The target is CTP synthase (glutamine hydrolyzing) from the Patescibacteria group.

Target sequence, possibly a single domain of the enzyme: MIILNDFSTSVRKAFTEIDSDWEDYQGLVVCGTHSPHFLDIPGQIDMLKGFRESGRPALGICFGLQLMAIECAKNVYGDKIATSEELDDRGSFIVVKLPKLHIGLFDGESYWNNYEVIPEFIEMMKRDIFTDKYFGVQFHPEYQSSKLSPHPVLKQFLEVCKTGNVE

Starting minibinder sequence: SRPELIKSMMKLRGELGIDVPGRDVYKLMAKIRDAESKEEILELIKNNPNFGDHLDEFREVVESYQ

Predicted starting complex, target first:
Amino acid sequence: MIILNDFSTSVRKAFTEIDSDWEDYQGLVVCGTHSPHFLDIPGQIDMLKGFRESGRPALGICFGLQLMAIECAKNVYGDKIATSEELDDRGSFIVVKLPKLHIGLFDGESYWNNYEVIPEFIEMMKRDIFTDKYFGVQFHPEYQSSKLSPHPVLKQFLEVCKTGNVE
Amino acid sequence: SRPELIKSMMKLRGELGIDVPGRDVYKLMAKIRDAESKEEILELIKNNPNFGDHLDEFREVVESYQ
């Protein structure tokens, strides 16, 4: 298992509470961050591309979903200058700044984002890209996960990584 | 596949220098993704204020698509 951007360790903790063998499973998780300027963003996008093309499990959380969107816009839909308003001053903005910080509990899910993937593109990803093995969420499932009540997104993703792991 | 059509259209958009906000582009592409025929796709392009002036170029891409 490869986990990127889990600086608080919240995703690692949640996985350990669900299945203590999670490190042995093959998959990728790209977690949320509010400080992307220290990250190797091109490297994370290339890793997402590699997992998508090889059919290996990957989960994008918040910022990680936004990188999935940029990768797919470039490599599936041919938008070579696709980017985020958080990352660049110019380009084709697949990810846009919200007028107000989206923070709190909405429909049972924890949100903490200043940026979002444009809705028209998310709908295309749901139809053409997302599977039970390869998907993303804008909310933070790790904020609502506990040992007694694991978040279903994290539990389902680990099960996919476990059942798909033959090497 | 519909993603391959969209990829070809996005390549042509770049070659033609169609410089519009990403959301306006993807409003069109999402409708094209859901269209049931090539005729419907060509009508969506024709009626789009940013793409409609290039209908003849886009027609070639749409008609060659399987």

Every structure and every change in binding described here comes from computation, not from measurement.

Trial 1. What happens when p.Tyr26Trp puts a larger aromatic side chain on the binder's second helix?

Result: Computed binding goes up. Tyr26 hydrogen bonds to the target's Asp79 and lies against its Ile94, Ile118, Phe121 and Met124. Tryptophan gives up that bond and, in this model, the Ile118 contact, but keeps the others and reaches target Tyr77. Nearby, binder Arg33 replaces binder Met29 against Met124. The broader ring probably covers this mostly hydrophobic patch well enough to outweigh the lost bond. This design becomes the parent sequence, on which the next trial builds.

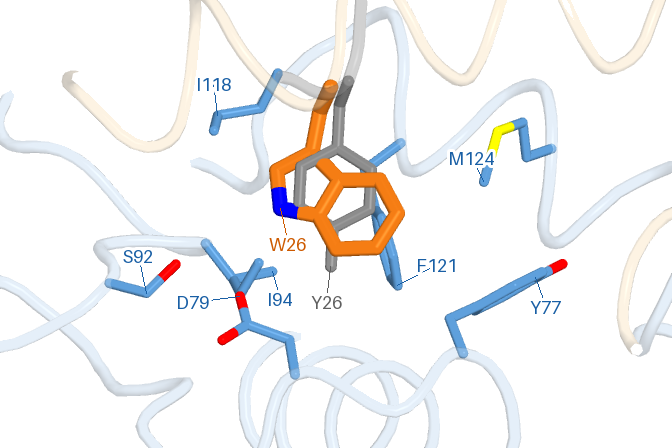
The p.Tyr26Trp site, with the old side chain in gray, the new one in orange, and target residues including Tyr77, Asp79, Ile94, Phe121 and Met124 in blue. Each close-up shows one of several predicted models, with close polar atoms joined by dashes; some don't hold up in repeat predictions, and the text doesn't count them.

Trial 2. One turn along the same helix, what does p.Ala30Leu do?

Result: The design ranks higher. Alanine touches only Glu120 and Met124 of the target, whereas leucine also reaches Glu123 and Arg127 on the same target helix. Charged residues have hydrocarbon stems, and leucine plausibly gains by nestling among these and the methionine. Leu30 joins Trp26 in the parent sequence.

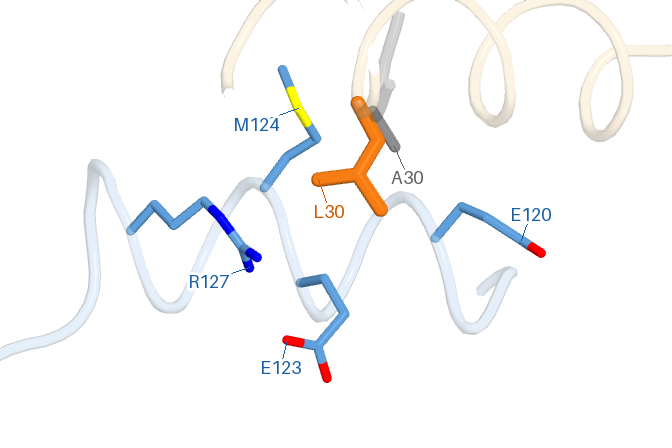
The p.Ala30Leu site with target Glu120, Glu123, Met124 and Arg127.

Trial 3. How does the binder fare when p.Arg23Gln removes a positive charge from the second helix?

Result: Computed binding is about the same. Arg23 lies along target Ile118, Pro119 and Glu120 and forms a salt bridge with the glutamate. Glutamine touches only Glu120, to which it hydrogen bonds. A neutral polar partner seems able to stand in for the charged one. The parent sequence keeps Arg23.

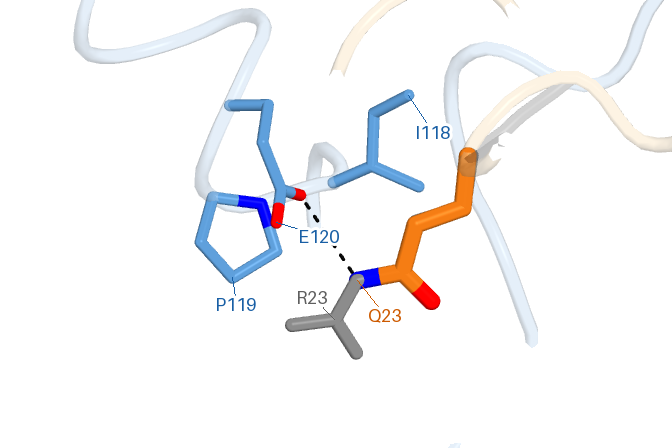
The p.Arg23Gln site with target Ile118, Pro119 and Glu120.

Trial 4. What would you expect from p.Pro3Asp, near the start of the binder's first helix?

Result: There is a large predicted loss. Proline rests against target Asp128, so the substitution sets one negative charge beside another. Further along the helix, binder Ile6 loses touch with target Met124, and binder Lys7 loses its hydrogen bond to the backbone of target Asn75. Repulsion may be unsettling the way this whole helix sits. Pro3 stays.

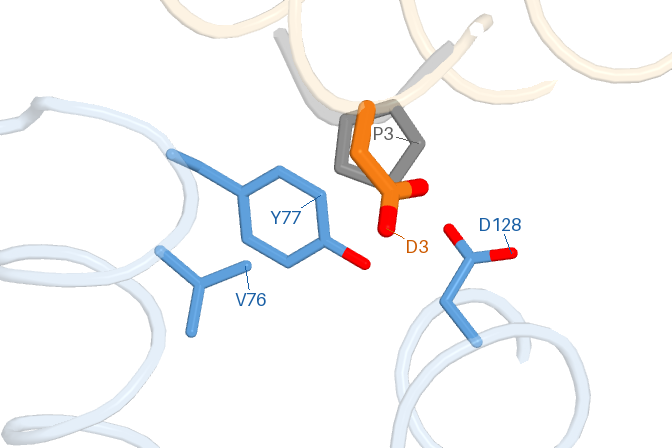
The p.Pro3Asp site with target Val76, Tyr77 and Asp128.

Trial 5. What follows if p.Trp26Phe exchanges one aromatic residue for another?

Result: The design ranks far lower. In the current parent sequence, Trp26 touches target Tyr77, Asp79, Ile94, Ile118, Phe121 and Met124. Phenylalanine keeps all but Ile118, while binder Arg23 parts from target Pro119 and binder Leu30 from target Arg127. These modest changes only partly explain so large a drop. The smaller ring may fill the site less well, and it lacks the polar group that both tyrosine and tryptophan carry. Trp26 is retained.

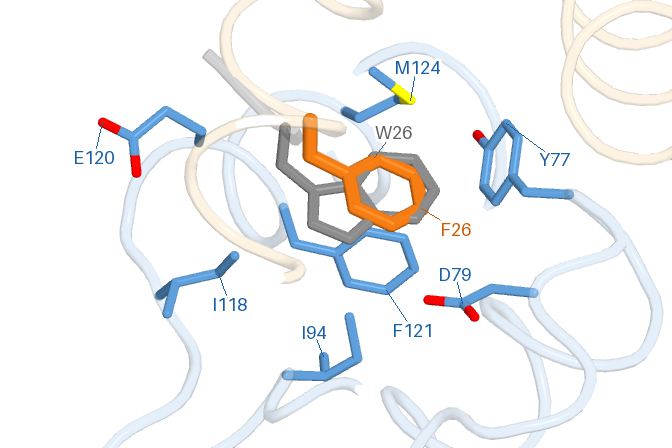
The p.Trp26Phe site with target residues including Tyr77, Ile94, Ile118, Phe121 and Met124.

Trial 6. And how does a flexible hydrophobic side chain do there, with p.Trp26Met?

Result: Computed binding goes down sharply. The binder can no longer be placed on the target with confidence, so there are no methionine contacts to interpret. A slender chain presumably cannot reproduce the broad, rigid face that tryptophan offers to target Tyr77, Ile94 and Phe121. The parent sequence is unchanged.

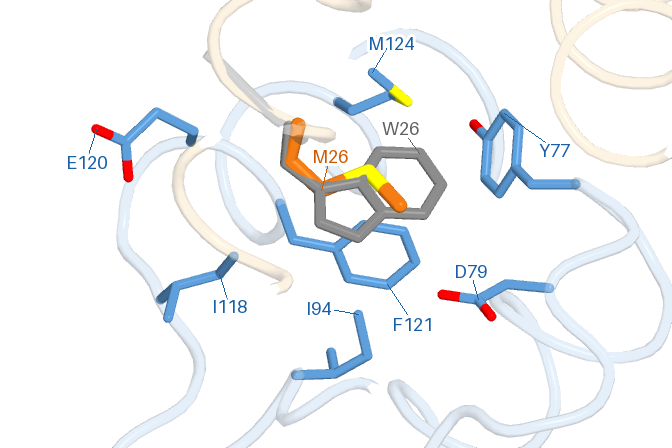
The p.Trp26Met site with target residues including Tyr77, Ile94, Phe121 and Met124.

Trial 7. What comes of p.Val61Ile, which adds a carbon to a side chain in the binder's fourth helix?

Result: The design ranks about level with the parent sequence. Neither valine nor isoleucine makes lasting contact with the target, and a conservative substitution away from the interface probably leaves the binding face as it was. Val61 remains.

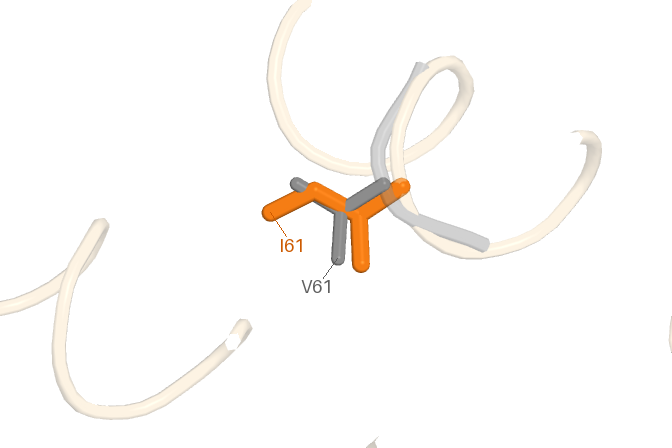
The p.Val61Ile site, with no target residue near enough to be drawn.

Trial 8. What about a branched aliphatic residue in the second helix, through p.Trp26Val?

Result: This is expected to hurt badly. No reliable arrangement of the complex emerges, so any explanation rests on what is removed. Valine is probably much too short to span the target surface from Tyr77 to Met124. Taken with phenylalanine and methionine, it suggests that hydrophobicity alone is not enough here. Trp26 stays.

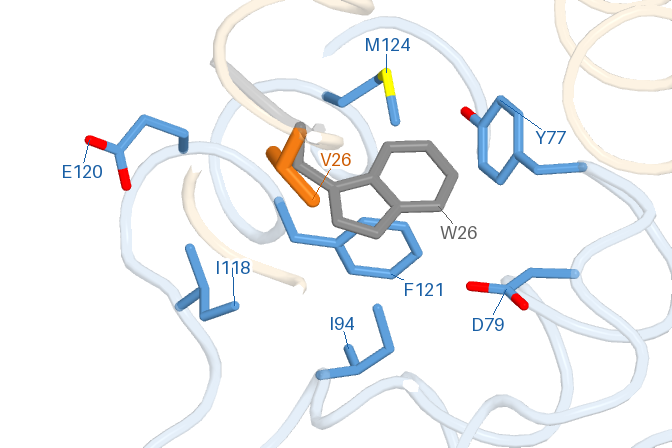
The p.Trp26Val site with target residues including Tyr77, Ile94, Phe121 and Met124.

Trial 9. Suppose p.Arg33Met keeps a long side chain late in the second helix but drops its charge: what then?

Result: The design ranks lower. Arg33 lies against target Met124, Arg127 and Asp128 and makes a salt bridge with Asp128. Methionine holds only the Met124 contact, and binder Lys7 also loses its bond to the backbone of target Asn75. The missing charge pair is a likely cause. Arg33 is kept.

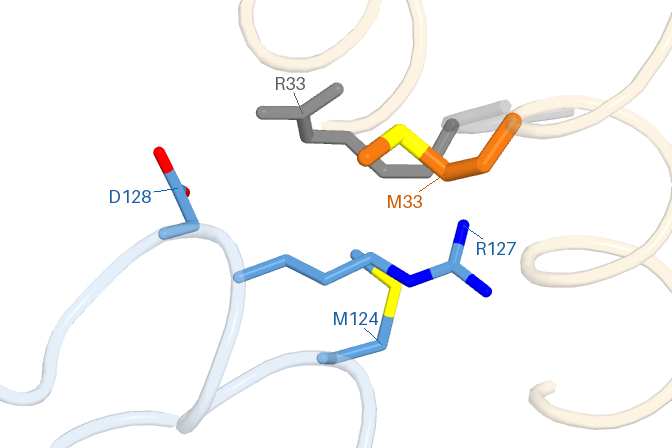
The p.Arg33Met site with target Met124, Arg127 and Asp128.

Trial 10. What happens when p.Gly22Gln puts a long polar side chain on the second helix where there was none?

Result: Computed binding hardly moves. Glycine only grazes target Phe93 and Ile118. Glutamine hydrogen bonds to target Asp79 and Ser92 and lies against Phe93 and Ile94, but binder Arg23 and Leu30 both lose their packing with target Glu120. Those losses, or the cost of fixing a flexible polar group in place and stripping away its water, may cancel the new contacts. The substitution is not carried forward.

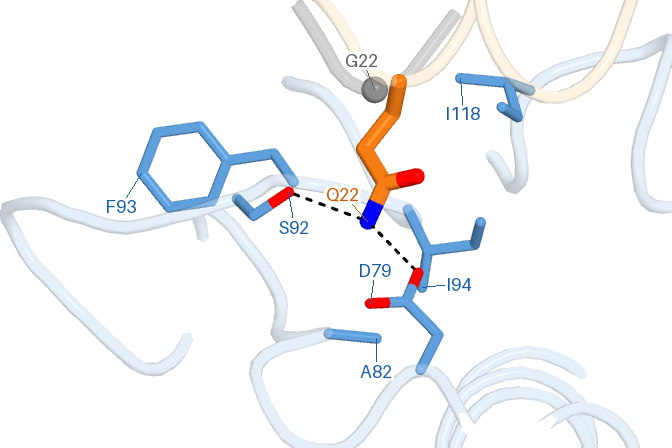
The p.Gly22Gln site with target residues including Asp79, Ser92, Phe93 and Ile94.

Trial 11. How does the design respond to a negative charge on the second helix, from p.Leu30Asp?

Result: The predicted loss is large. Aspartate forms a salt bridge with target Arg127 and still touches Glu120, but it gives up leucine's contacts with target Glu123 and Met124. The bridge apparently cannot repay the lost hydrophobic packing, especially with the new carboxylate in an already acidic neighbourhood. Leu30 stays.

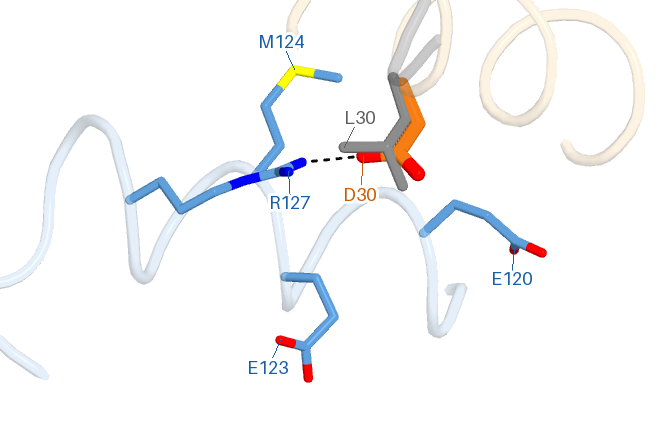
The p.Leu30Asp site with target Glu120, Glu123, Met124 and Arg127.

Trial 12. What is the effect of shortening a side chain in the first helix with p.Ile6Val?

Result: There is essentially no predicted change. Valine touches target Tyr77 and Met124 just as isoleucine does, which suggests that the extra carbon contributes little. The parent sequence keeps Ile6.

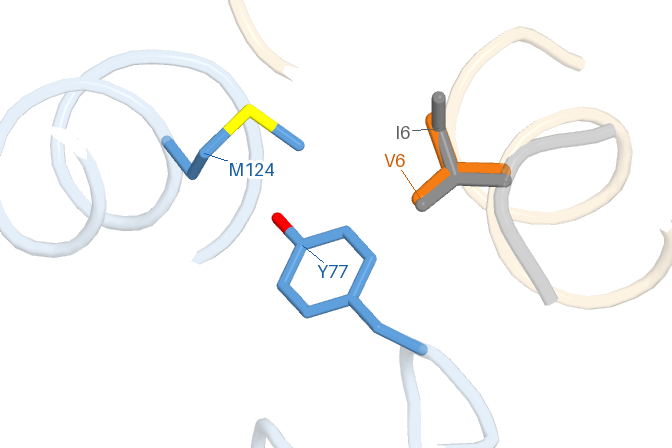
The p.Ile6Val site with target Tyr77 and Met124.

Trial 13. Where does a polar but uncharged residue leave the design, with p.Leu30Gln?

Result: Computed binding goes down. Glutamine keeps contact with target Glu120 and Met124 but not with Glu123 or Arg127, and binder Arg33 now sits close to the like charge of target Arg127. The drop is smaller than with aspartate. Together with alanine, these variants point to a site that prefers a sizeable nonpolar side chain. Leu30 is retained.

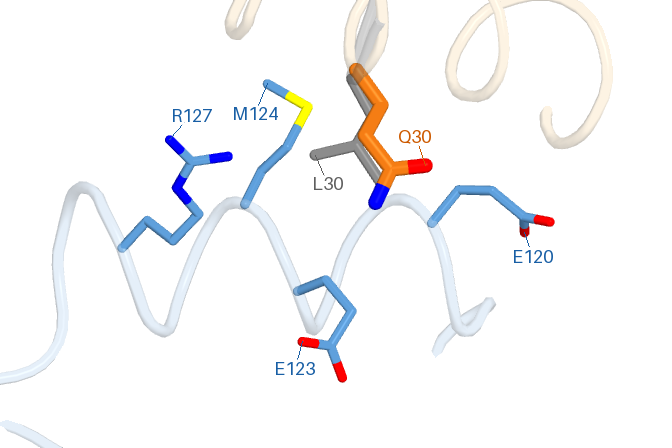
The p.Leu30Gln site with target Glu120, Glu123, Met124 and Arg127.

Trial 14. What does a single methyl group do when p.Gly22Ala adds it to the second helix?

Result: It brings a predicted gain. Alanine settles against target Phe93, which glycine only brushes. The gain comes even though binder Arg13 loses its salt bridge to target Asp79 and binder Met10 its contact with target Gly78. Alanine may steady the helix and add a little packing without the costs of glutamine's long polar chain. Ala22 enters the parent sequence.

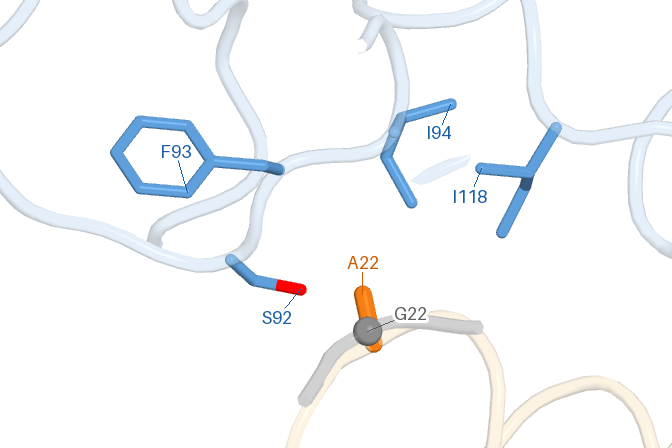
The p.Gly22Ala site with target Ser92, Phe93, Ile94 and Ile118.

Trial 15. How does an aromatic ring fare late in the second helix, with p.Arg33Phe?

Result: The substitution is expected to hurt. Phenylalanine preserves arginine's contacts with target Met124 and Arg127 but loses Asp128 and the salt bridge. Binder Lys7 again loses its bond to the backbone of target Asn75. Since methionine and phenylalanine both rank below arginine, the charge probably supplies something that packing does not. Arg33 remains.

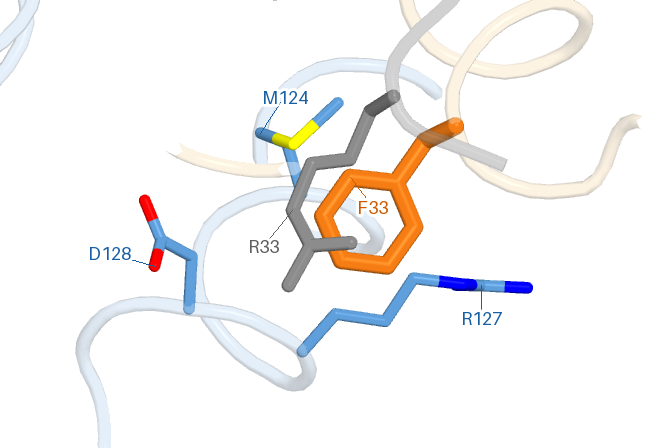
The p.Arg33Phe site with target Met124, Arg127 and Asp128.

Trial 16. What if p.Lys27Met replaces a charged side chain on the second helix with a neutral one of similar length?

Result: The ranking is about the same. Lysine lies against target Glu120 without forming a salt bridge, and methionine makes the same contact. The body of the side chain seems to serve here, whatever its charge. Lys27 is kept.

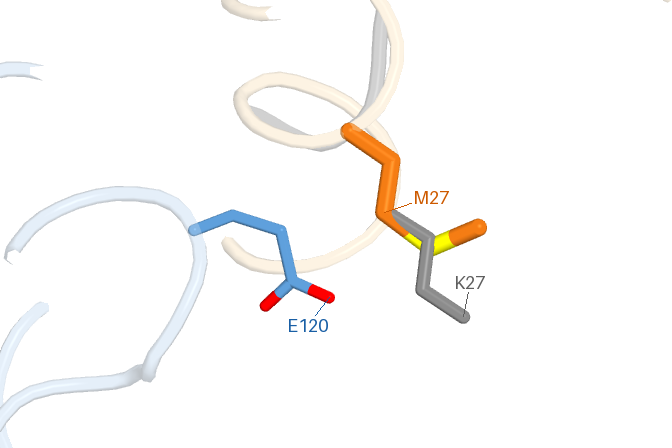
The p.Lys27Met site with target Glu120.

The best design overall carries p.Gly22Ala, p.Tyr26Trp and p.Ala30Leu. It ranks far higher than the starting design, and its interface is predicted with confidence.

Final minibinder sequence: SRPELIKSMMKLRGELGIDVPARDVWKLMLKIRDAESKEEILELIKNNPNFGDHLDEFREVVESYQ

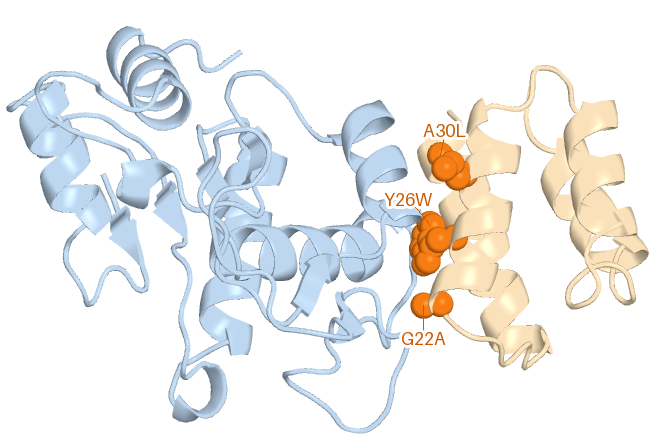
The whole final complex, with the target in pale blue, the binder in pale orange, and the substituted side chains Ala22, Trp26 and Leu30 as orange spheres.

So what does this target want from a binder? The predictions favor an interface centred on the binder's second helix. Position 26 does best with tryptophan, spread across target Tyr77, Ile94, Ile118, Phe121 and Met124. Position 30 favors nonpolar leucine against the target helix from Glu120 to Arg127, and position 22 favors a small alanine beside target Phe93. Next to target Asp128, the preference is for positively charged arginine at binder position 33 and uncharged proline at position 3. Binder Lys7, Met10 and Asp34 also contact the target in the model, but their importance is untested.

The predictions argue against smaller side chains at position 26, polar or acidic ones at 30, hydrophobic replacements at 33 and a negative charge at 3. They are largely indifferent to the substitutions tried at 6, 23, 27 and 61. A new hydrogen bond or salt bridge does not ensure a higher rank: each predicted gain here comes with added nonpolar surface that appears to fit its site.